# Side-chain replacements in a minibinder against a stress-response A/B barrel protein

The starting design was a 66-residue minibinder whose two helices lay against a stress-response A/B barrel domain-containing protein from Rhodocyclales. All structures and binding outcomes reported here were computed, and none was measured.

Target sequence: MAARQDEGAAGDAVRARPGGQGARICGGRVIHHLVLFRLRPGVAREDARLARVLAQMDELPGRIGLIRGWEHGWNLVADAQAWDYGLHAQFGDRAALEAYFDHPAHLPVLAQWEEIAELAFCDFEE

Starting design: GRMEKVERVVREYEESAERHGEMVEKIEKYLKKASGDEKEFYIEGIIMVLEVFIDKVKRLIEELKQ

Predicted starting complex, target first:
């Protein structure tokens, strides 16, 4: 779940392995969407807002056909640099990722997350 | 200081109003094309975005009262 505006043109979105198309035997590249969440001061894990947004996150793959991978969970290792929660989502290409950002099922979930957490993200192709 | 807080609150209000307004507008465009169960789902989505905005505004008001 990421807060991201369209960034304009131009990406080095695709790199084939030596000898041709695609990076792997069974498929081409996918877009990986990684999001880290850090709960704002005063937001406990028992906060009703957090429970609500997590339940809605579980529903997104069923409502957004663009999603090809969807995993999320709490941080396991205590560290001063660790964030609290993570999402790994996958999409078929950059156009699918961009459509996901503005998808009407995604936007209310994004708004709710932004209320209770700081977000950081990284989008890459592999 | 107090003036820095006021400037920050005003900026945060303006940014939040723009962002949540854009979200609602995008959902509304899909709602106009939706049918059946999707309409109710999108209406609930608009409500959720508006409620988040209201909560943000309430917190900004409380900051200024302090």
């Amino acid at each position: 779940m990421a807060a991201r505006q369209d960034e304009g043109a131009a990406g080095d979105a695709v790199r084939a392995r030596p000898g041709g198309q695609g990076a792997r035997i069974c498929g081409g590249r996918v877009i990986h969407h990684l999001v880290l969440f850090r709960l704002r001061p005063g937001v406990a894990r028992e906060d009703a807002r957090l429970a609500r947004v997590l339940a809605q996150m579980d529903e997104l793959p069923g409502r957004i056909g663009l999603i090809r991978g969807w995993e999320h969970g709490w941080n396991l290792v205590a560290d001063a640099q660790a964030w609290d929660y993570g999402l790994h989502a996958q999409f078929g290409d950059r156009a699918a990722l961009e459509a996901y950002f503005d998808h009407p099922a995604h936007l209310p979930v994004l708004a709710q997350w932004e209320e209770i957490a700081e977000l950081a993200f990284c989008d890459f192709e592999e | 200081g107090r003036m820095e807080k006021v400037e920050r609150v005003v900026r945060e209000y303006e940014e939040s109003a723009e962002r949540h307004g854009e979200m609602v507008e995008k959902i509304e465009k899909y709602l106009k094309k939706a049918s059946g169960d999707e309409k109710e789902f999108y209406i609930e989505g608009i409500i959720m975005v508006l409620e988040v905005f209201i909560d943000k505004v309430k917190r900004l008001i409380e900051e200024l009262k302090q």

The binder mainly covered the target's Asp102 to Glu115, a short loop and the helical residues around it. From binder helix 1, Met23, Ile27 and Tyr30 lay along the target's Pro104, Leu107, Pro108, Leu110 and Ala111. From helix 2, Tyr42 met Pro104, Met48 and Val49 met Pro108, and Val52 reached Ala111. Salt bridges flanked this largely nonpolar patch, joining binder Arg19, Lys26 and Arg59 to target Glu114, Asp102 and Glu115, respectively.

Each trial made replacements in the binder and was compared with the working design, the best obtained up to that point.

## The surface around target Pro104 and Pro108

Trial 1 combined Ile27 to Leu with Arg59 to Leu. Ile27 had rested on the target's Pro104, Leu107 and Pro108, while Arg59 had paired with Glu115 and lain near the target's like-charged Arg49. The variant was predicted to bind the target worse and was set aside. Leu27 kept the prolines but lost Leu107, and Leu59 made no lasting contact, although binder Asp55 now touched Glu115. Either the reduced packing or the missing salt bridge could have been responsible.

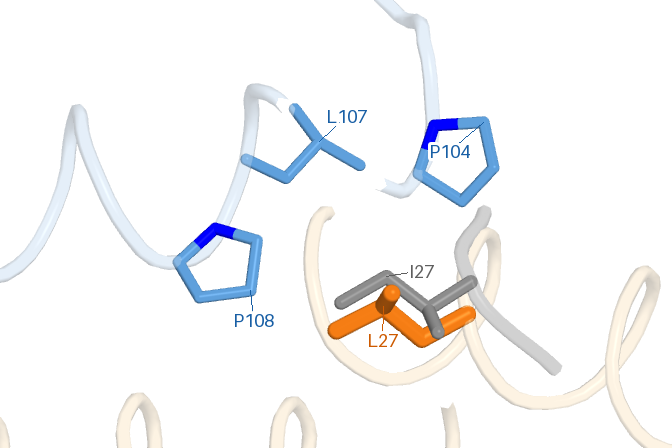
Ile27 to Leu beside target Pro104, Leu107 and Pro108, with the old side chain in gray, the new one in orange and target residues in blue. Throughout, dashed lines are the polar contacts of just the one model drawn; the text goes by what most predictions agree on, which may be fewer bonds.

Trial 2 changed binder Val49, which sat against target Pro108, to Ala. Modeling suggested that the binder lost much of its affinity upon this replacement, and it was not kept. No reliable bound arrangement emerged. Alanine was probably too short to cover the proline ring, leaving a gap in the middle of the interface.

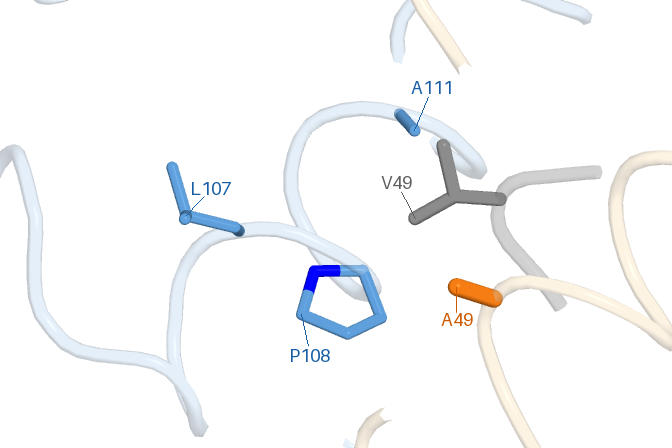
Binder Val49 to Ala, with target Leu107, Pro108 and Ala111.

Trial 3 paired Lys26 to Ser with Ile27 to Leu. Lys26 had lain against target Leu107 and formed a salt bridge with Asp102, and Ile27 had touched Leu107 and both prolines. The pair left the binder's predicted hold far looser and was dropped. The model could not place this variant with confidence. Serine has neither the charge nor the reach of lysine, which may have compounded a poorer fit of Leu27.

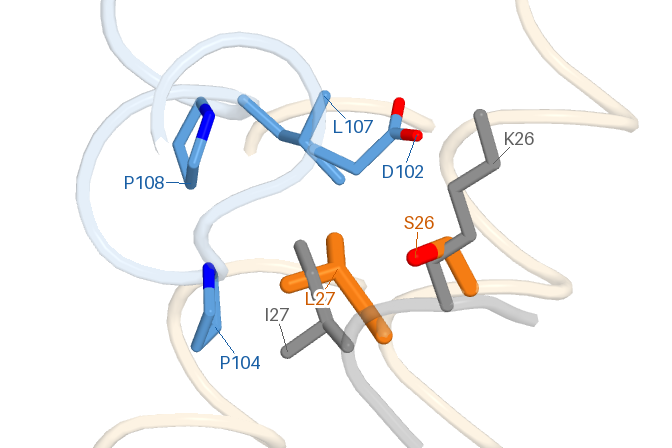
Lys26 to Ser and Ile27 to Leu, with target Asp102, Pro104, Leu107 and Pro108.

Trial 4 tested Ile27 to His and Tyr42 to Leu, altering two residues that shared target Pro104. When introduced together, they were predicted to impair binding severely, so the starting design stayed in place. The position of the binder became uncertain. A polar ring in a nonpolar site and the loss of an aromatic face against proline were both plausible causes.

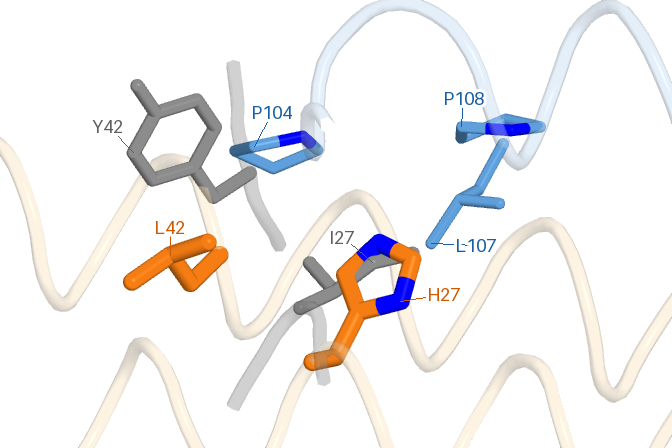
Ile27 to His and Tyr42 to Leu, with target Pro104, Leu107 and Pro108.

Trial 5 returned to the binder's contact with target Pro108, changing Val49 to Ser. This probably impaired binding greatly, according to the model, and was discarded. Again no dependable complex was obtained. Serine and alanine differ in polarity but are both small, suggesting that the position needed nonpolar bulk.

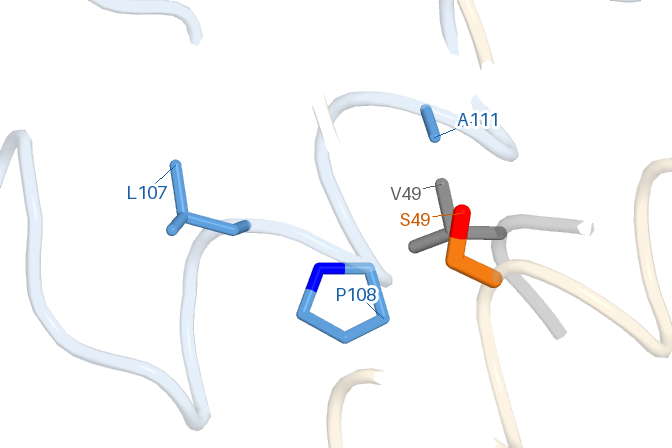
Binder Val49 to Ser, with target Leu107, Pro108 and Ala111.

## The middle of helix 2 and its neighbors

Trial 6 combined Lys39 to Ala with Gly45 to Arg. Lys39 had no persistent contact with the target, and Gly45 only grazed Pro108. Engineered into the working design, the replacements tightened predicted binding, and both were carried forward. Ala39 remained off the interface, whereas Arg45 lay across target Pro104 and Pro108. Elsewhere, binder Lys56 gained contact with Glu115, Ile27 lost Pro108, and Met48 lost the target's Gln56. The long arginine chain may have filled space that glycine left empty, and both new residues favor helix formation, but neither was tested alone.

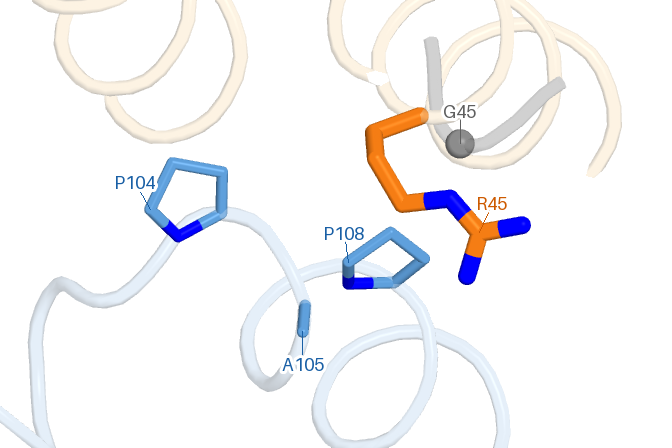
Gly45 to Arg, with target Pro104, Ala105 and Pro108.

Trial 7 changed Met48, then resting on target Pro108, to His. The variant was predicted to bind far worse and was not adopted. His48 kept Pro108 and added both packing and a hydrogen bond with target Gln112, so the contacts did not explain the result. A rigid, polar ring may have suited the site less well than a flexible, nonpolar chain.

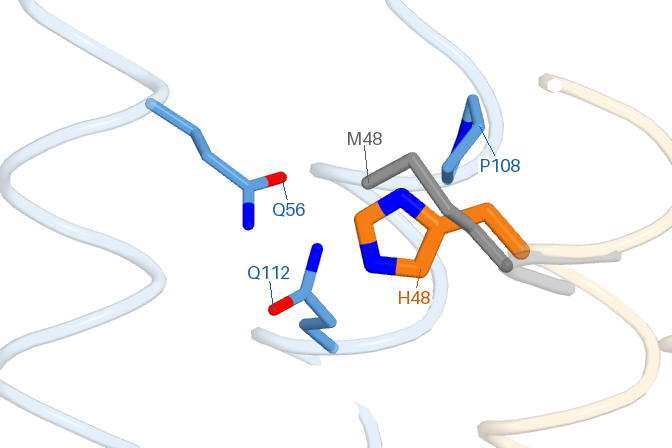
Met48 to His, with target Gln56, Pro108 and Gln112.

Trial 8 made the replacements Tyr30 to Trp and Val49 to Ile, at binder positions touching target Pro104 and Pro108, respectively. Modeling suggested that the binder gained affinity, and this variant became the working design. Trp30 stayed on Pro104, while Ile49 reached Leu107 as well as Pro108. Both side chains offered more nonpolar surface, and the extra reach of isoleucine fitted the earlier losses with smaller residues, although the gain could not be assigned to either replacement.

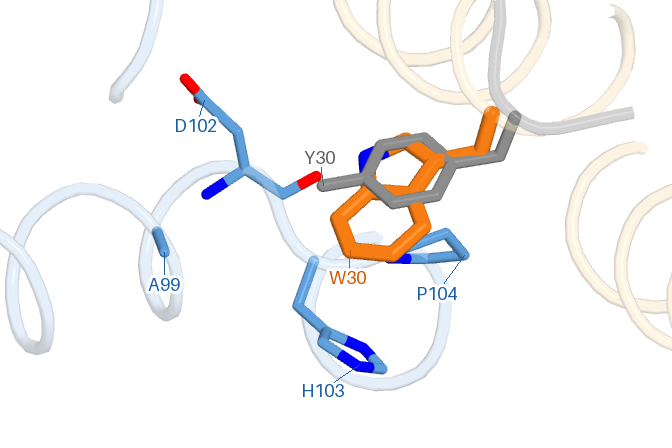
Tyr30 to Trp, with target Ala99, Asp102, His103 and Pro104.

Trial 9 joined Met48 to Gln with Val52 to Arg. Met48 had covered target Pro108, and Val52 had sat against Ala111 and Gln112. The computed hold on the target was much looser, and the pair was rejected. No trustworthy placement was found. Both replacements put polar groups where nonpolar ones had packed, and arginine may also have been too large for the space beside Ala111.

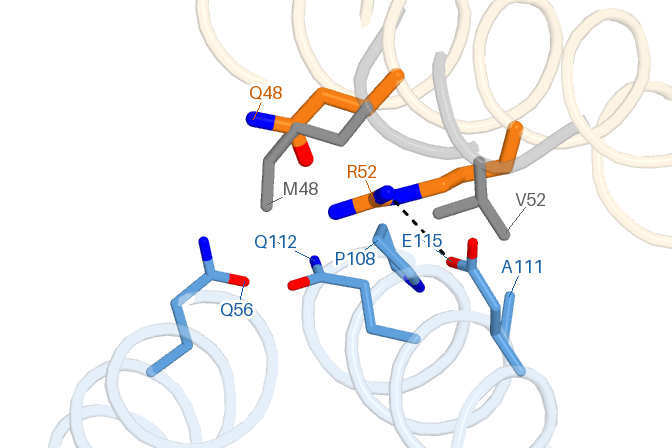
Met48 to Gln and Val52 to Arg, with target Gln56, Pro108, Ala111, Gln112 and Glu115.

## The region from target Ala111 to Glu115

Trial 10 changed Arg19, the salt-bridge partner of target Glu114, to His. When introduced into this binder, the replacement had little or no effect on predicted binding, and Arg19 was retained. His19 lay against Glu114 and formed a hydrogen bond with it, which apparently made up for the lost charge pair.

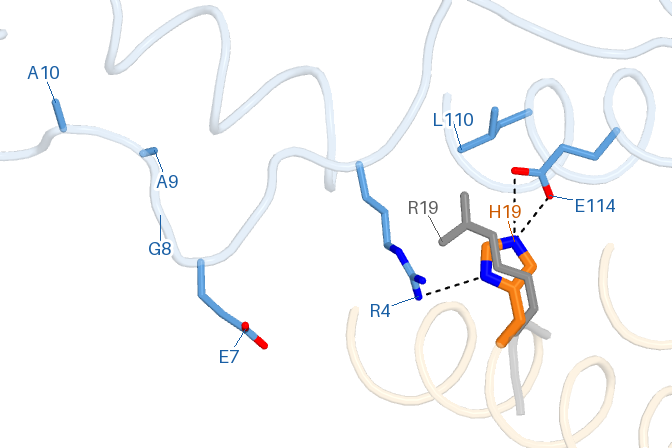
Arg19 to His, with target residues including Leu110 and Glu114.

Trial 11 tested Met48 to Ile and Val52 to Thr, at the contacts with target Pro108 and with Ala111 and Gln112, respectively. By the model's estimate, the pair probably impaired binding, and it was not kept. Ile48 touched Pro108 and Gln112, Thr52 kept only Ala111, and binder Arg19 gained packing against Glu114. Threonine resembles valine in shape but exchanges a methyl for a hydroxyl, which may have been costly here. Branched isoleucine may also have fitted less well than methionine.

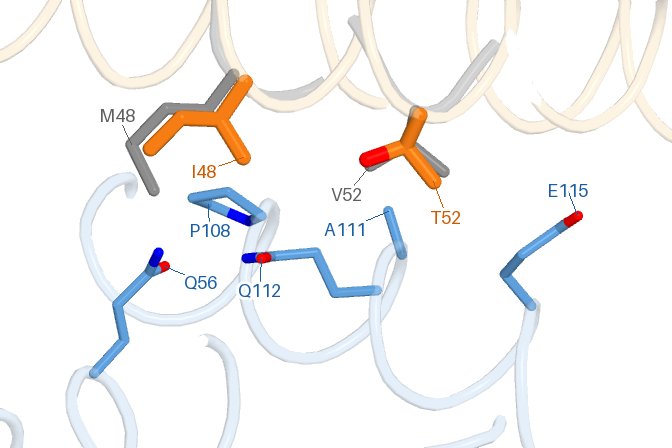
Met48 to Ile and Val52 to Thr, with target Gln56, Pro108, Ala111, Gln112 and Glu115.

Trial 12 combined Met23 to Trp with Met48 to Ser. Met23 had lain on target Leu110 and Ala111, and Met48 on Pro108. Engineered into the working design, these replacements loosened predicted binding and were dropped. Trp23 extended to Leu107 and Glu114, Ser48 still touched Pro108, and binder Arg45 was no longer near the like-charged target Arg63. These seemingly favorable changes did not account for the loss, which could have reflected crowding by tryptophan or thinner coverage by serine.

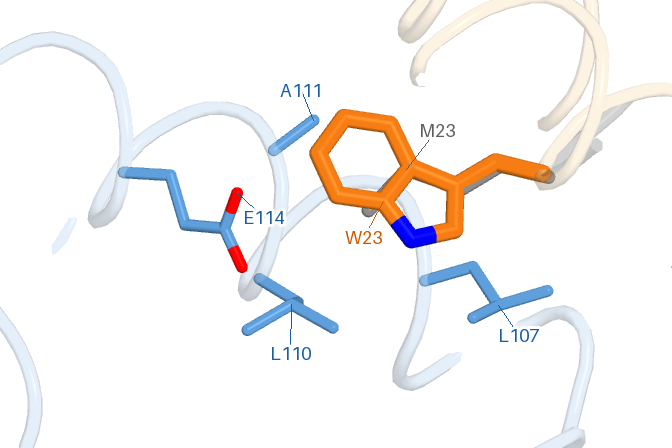
Met23 to Trp, with target Leu107, Leu110, Ala111 and Glu114.

Trial 13 changed His20, which only brushed target Ala111, to Lys. The variant was predicted to bind the target better and became the working design. Lys20 formed a salt bridge with target Glu115. Because the replacement was made alone, the gain could be assigned to it, most likely through a longer, positively charged side chain reaching the acidic edge of the site.

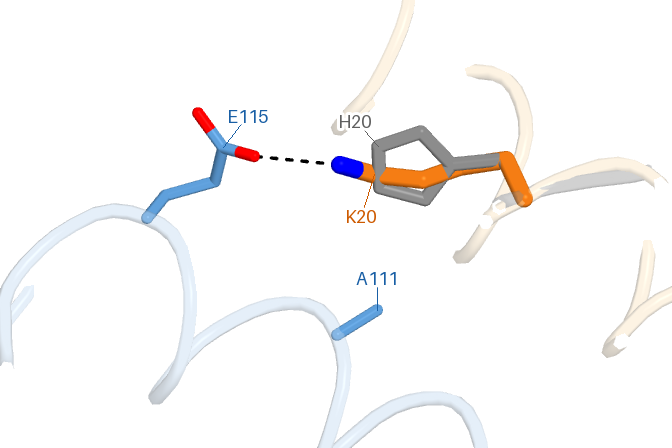
His20 to Lys, with target Ala111 and Glu115.

## Target Leu107 and the flanking contacts

Trial 14 paired Met23 to Gln with Ile27 to Phe. Met23 had touched target Leu107, Leu110 and Ala111, and Ile27 had touched Pro104 and Leu107. Modeling suggested a large loss of affinity, and the pair was set aside. The bound arrangement could not be established. Glutamine brought an amide to a nonpolar patch, and phenylalanine may have been too bulky for the space isoleucine had filled.

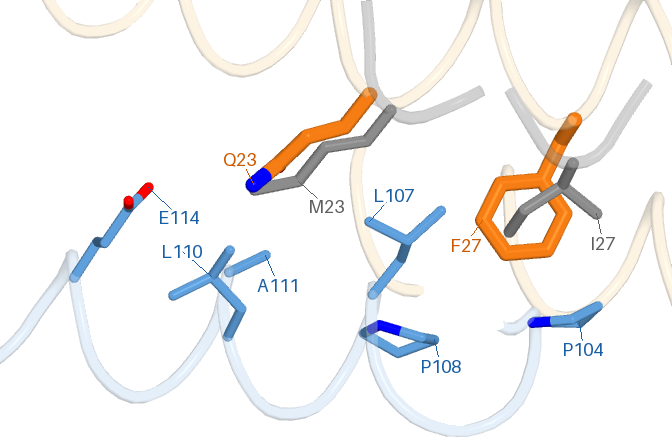
Met23 to Gln and Ile27 to Phe, with target Pro104, Leu107, Pro108, Leu110, Ala111 and Glu114.

Trial 15 combined Lys26 to Arg with Ile49 to Lys. Lys26 had paired with target Asp102 and lain on Leu107, while Ile49 had covered Leu107 and Pro108. The pair left the predicted hold far looser and was not adopted. The model gave no convincing complex. Arg26 preserved the positive charge, so burial of Lys49 against nonpolar residues was the likelier cause, though it was not isolated.

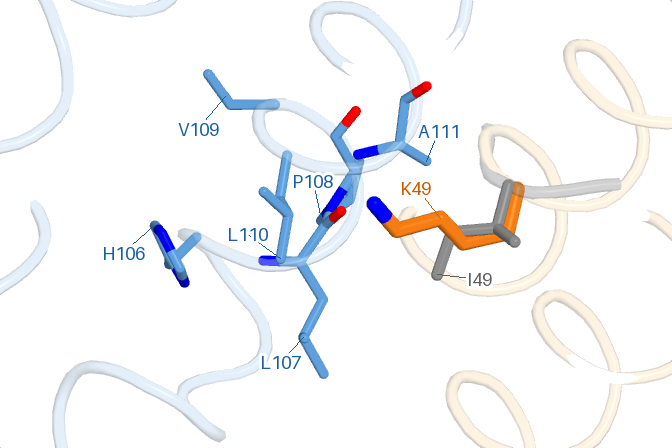
Ile49 to Lys, with the variant overlaid on the earlier design's pose near target Leu107, Pro108 and Ala111.

Trial 16 tested Lys20 to Val and Tyr42 to Phe. Lys20 had formed the salt bridge with target Glu115, and Tyr42 had rested on Pro104. When introduced together, they were predicted to impair binding strongly, and the working design was unchanged. Val20 made no stable contact, Phe42 stayed on Pro104, and binder Arg59 stopped packing against the target's Arg49. Loss of the salt bridge was a plausible cause, but the missing tyrosine hydroxyl may also have mattered.

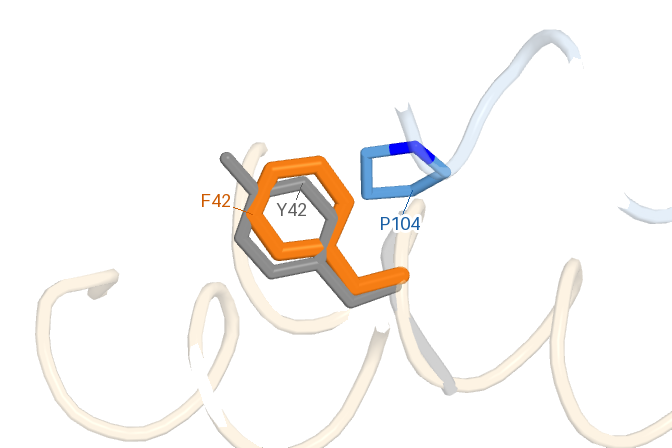
Tyr42 to Phe, with target Pro104.

## The assembled interface

The best design overall came from trial 13 and carried His20 to Lys, Tyr30 to Trp, Lys39 to Ala, Gly45 to Arg and Val49 to Ile.

Final design: GRMEKVERVVREYEESAERKGEMVEKIEKWLKKASGDEAEFYIERIIMILEVFIDKVKRLIEELKQ

It was predicted to bind far better than the starting design, and its interface was modeled with confidence. In this complex, Trp30 packed against target His103 and Pro104 and formed a hydrogen bond with the backbone of Asp102. Binder Phe41 still lay on target Arg63 and Ala105, and binder Arg45 and Arg59 sat near the like charges of target Arg63 and Arg49, respectively.

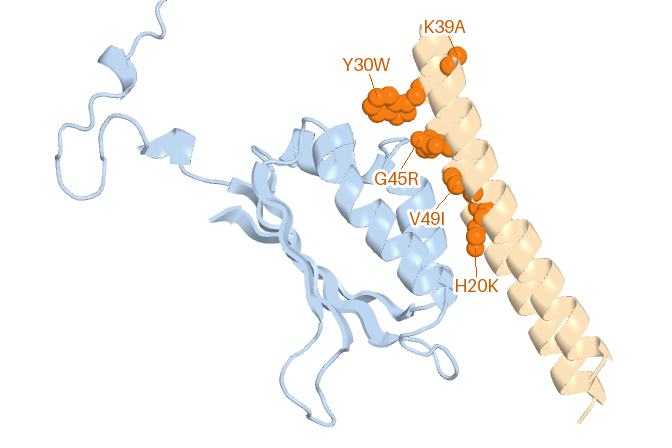
The final complex, with the target in pale blue, the binder in pale orange and the side chains that differ from the start as orange spheres.

## What the target wants from a binder

The predictions favored close nonpolar coverage of the target's Pro104, Leu107, Pro108, Leu110 and Ala111. Binder position 49 called for a branched nonpolar side chain, Val or Ile, and position 48 did best with Met. Met23, Ile27, Tyr42 and Val52 were also worth preserving, although they were changed only in pairs. Trp30 and Arg45, each introduced alongside another replacement, supplied large side chains over the prolines.

At the edges, the predictions favored positive or hydrogen-bonding partners for the target's acidic residues: Lys20 for Glu115, Lys26 for Asp102, and Arg or His at position 19 for Glu114. They argued against small or charged residues at binder position 49, polar replacements in the nonpolar center, and giving up the lysine salt bridges. Added contacts alone were a poor guide, since variants carrying His48 or Trp23 touched more of the target yet were predicted to bind less well.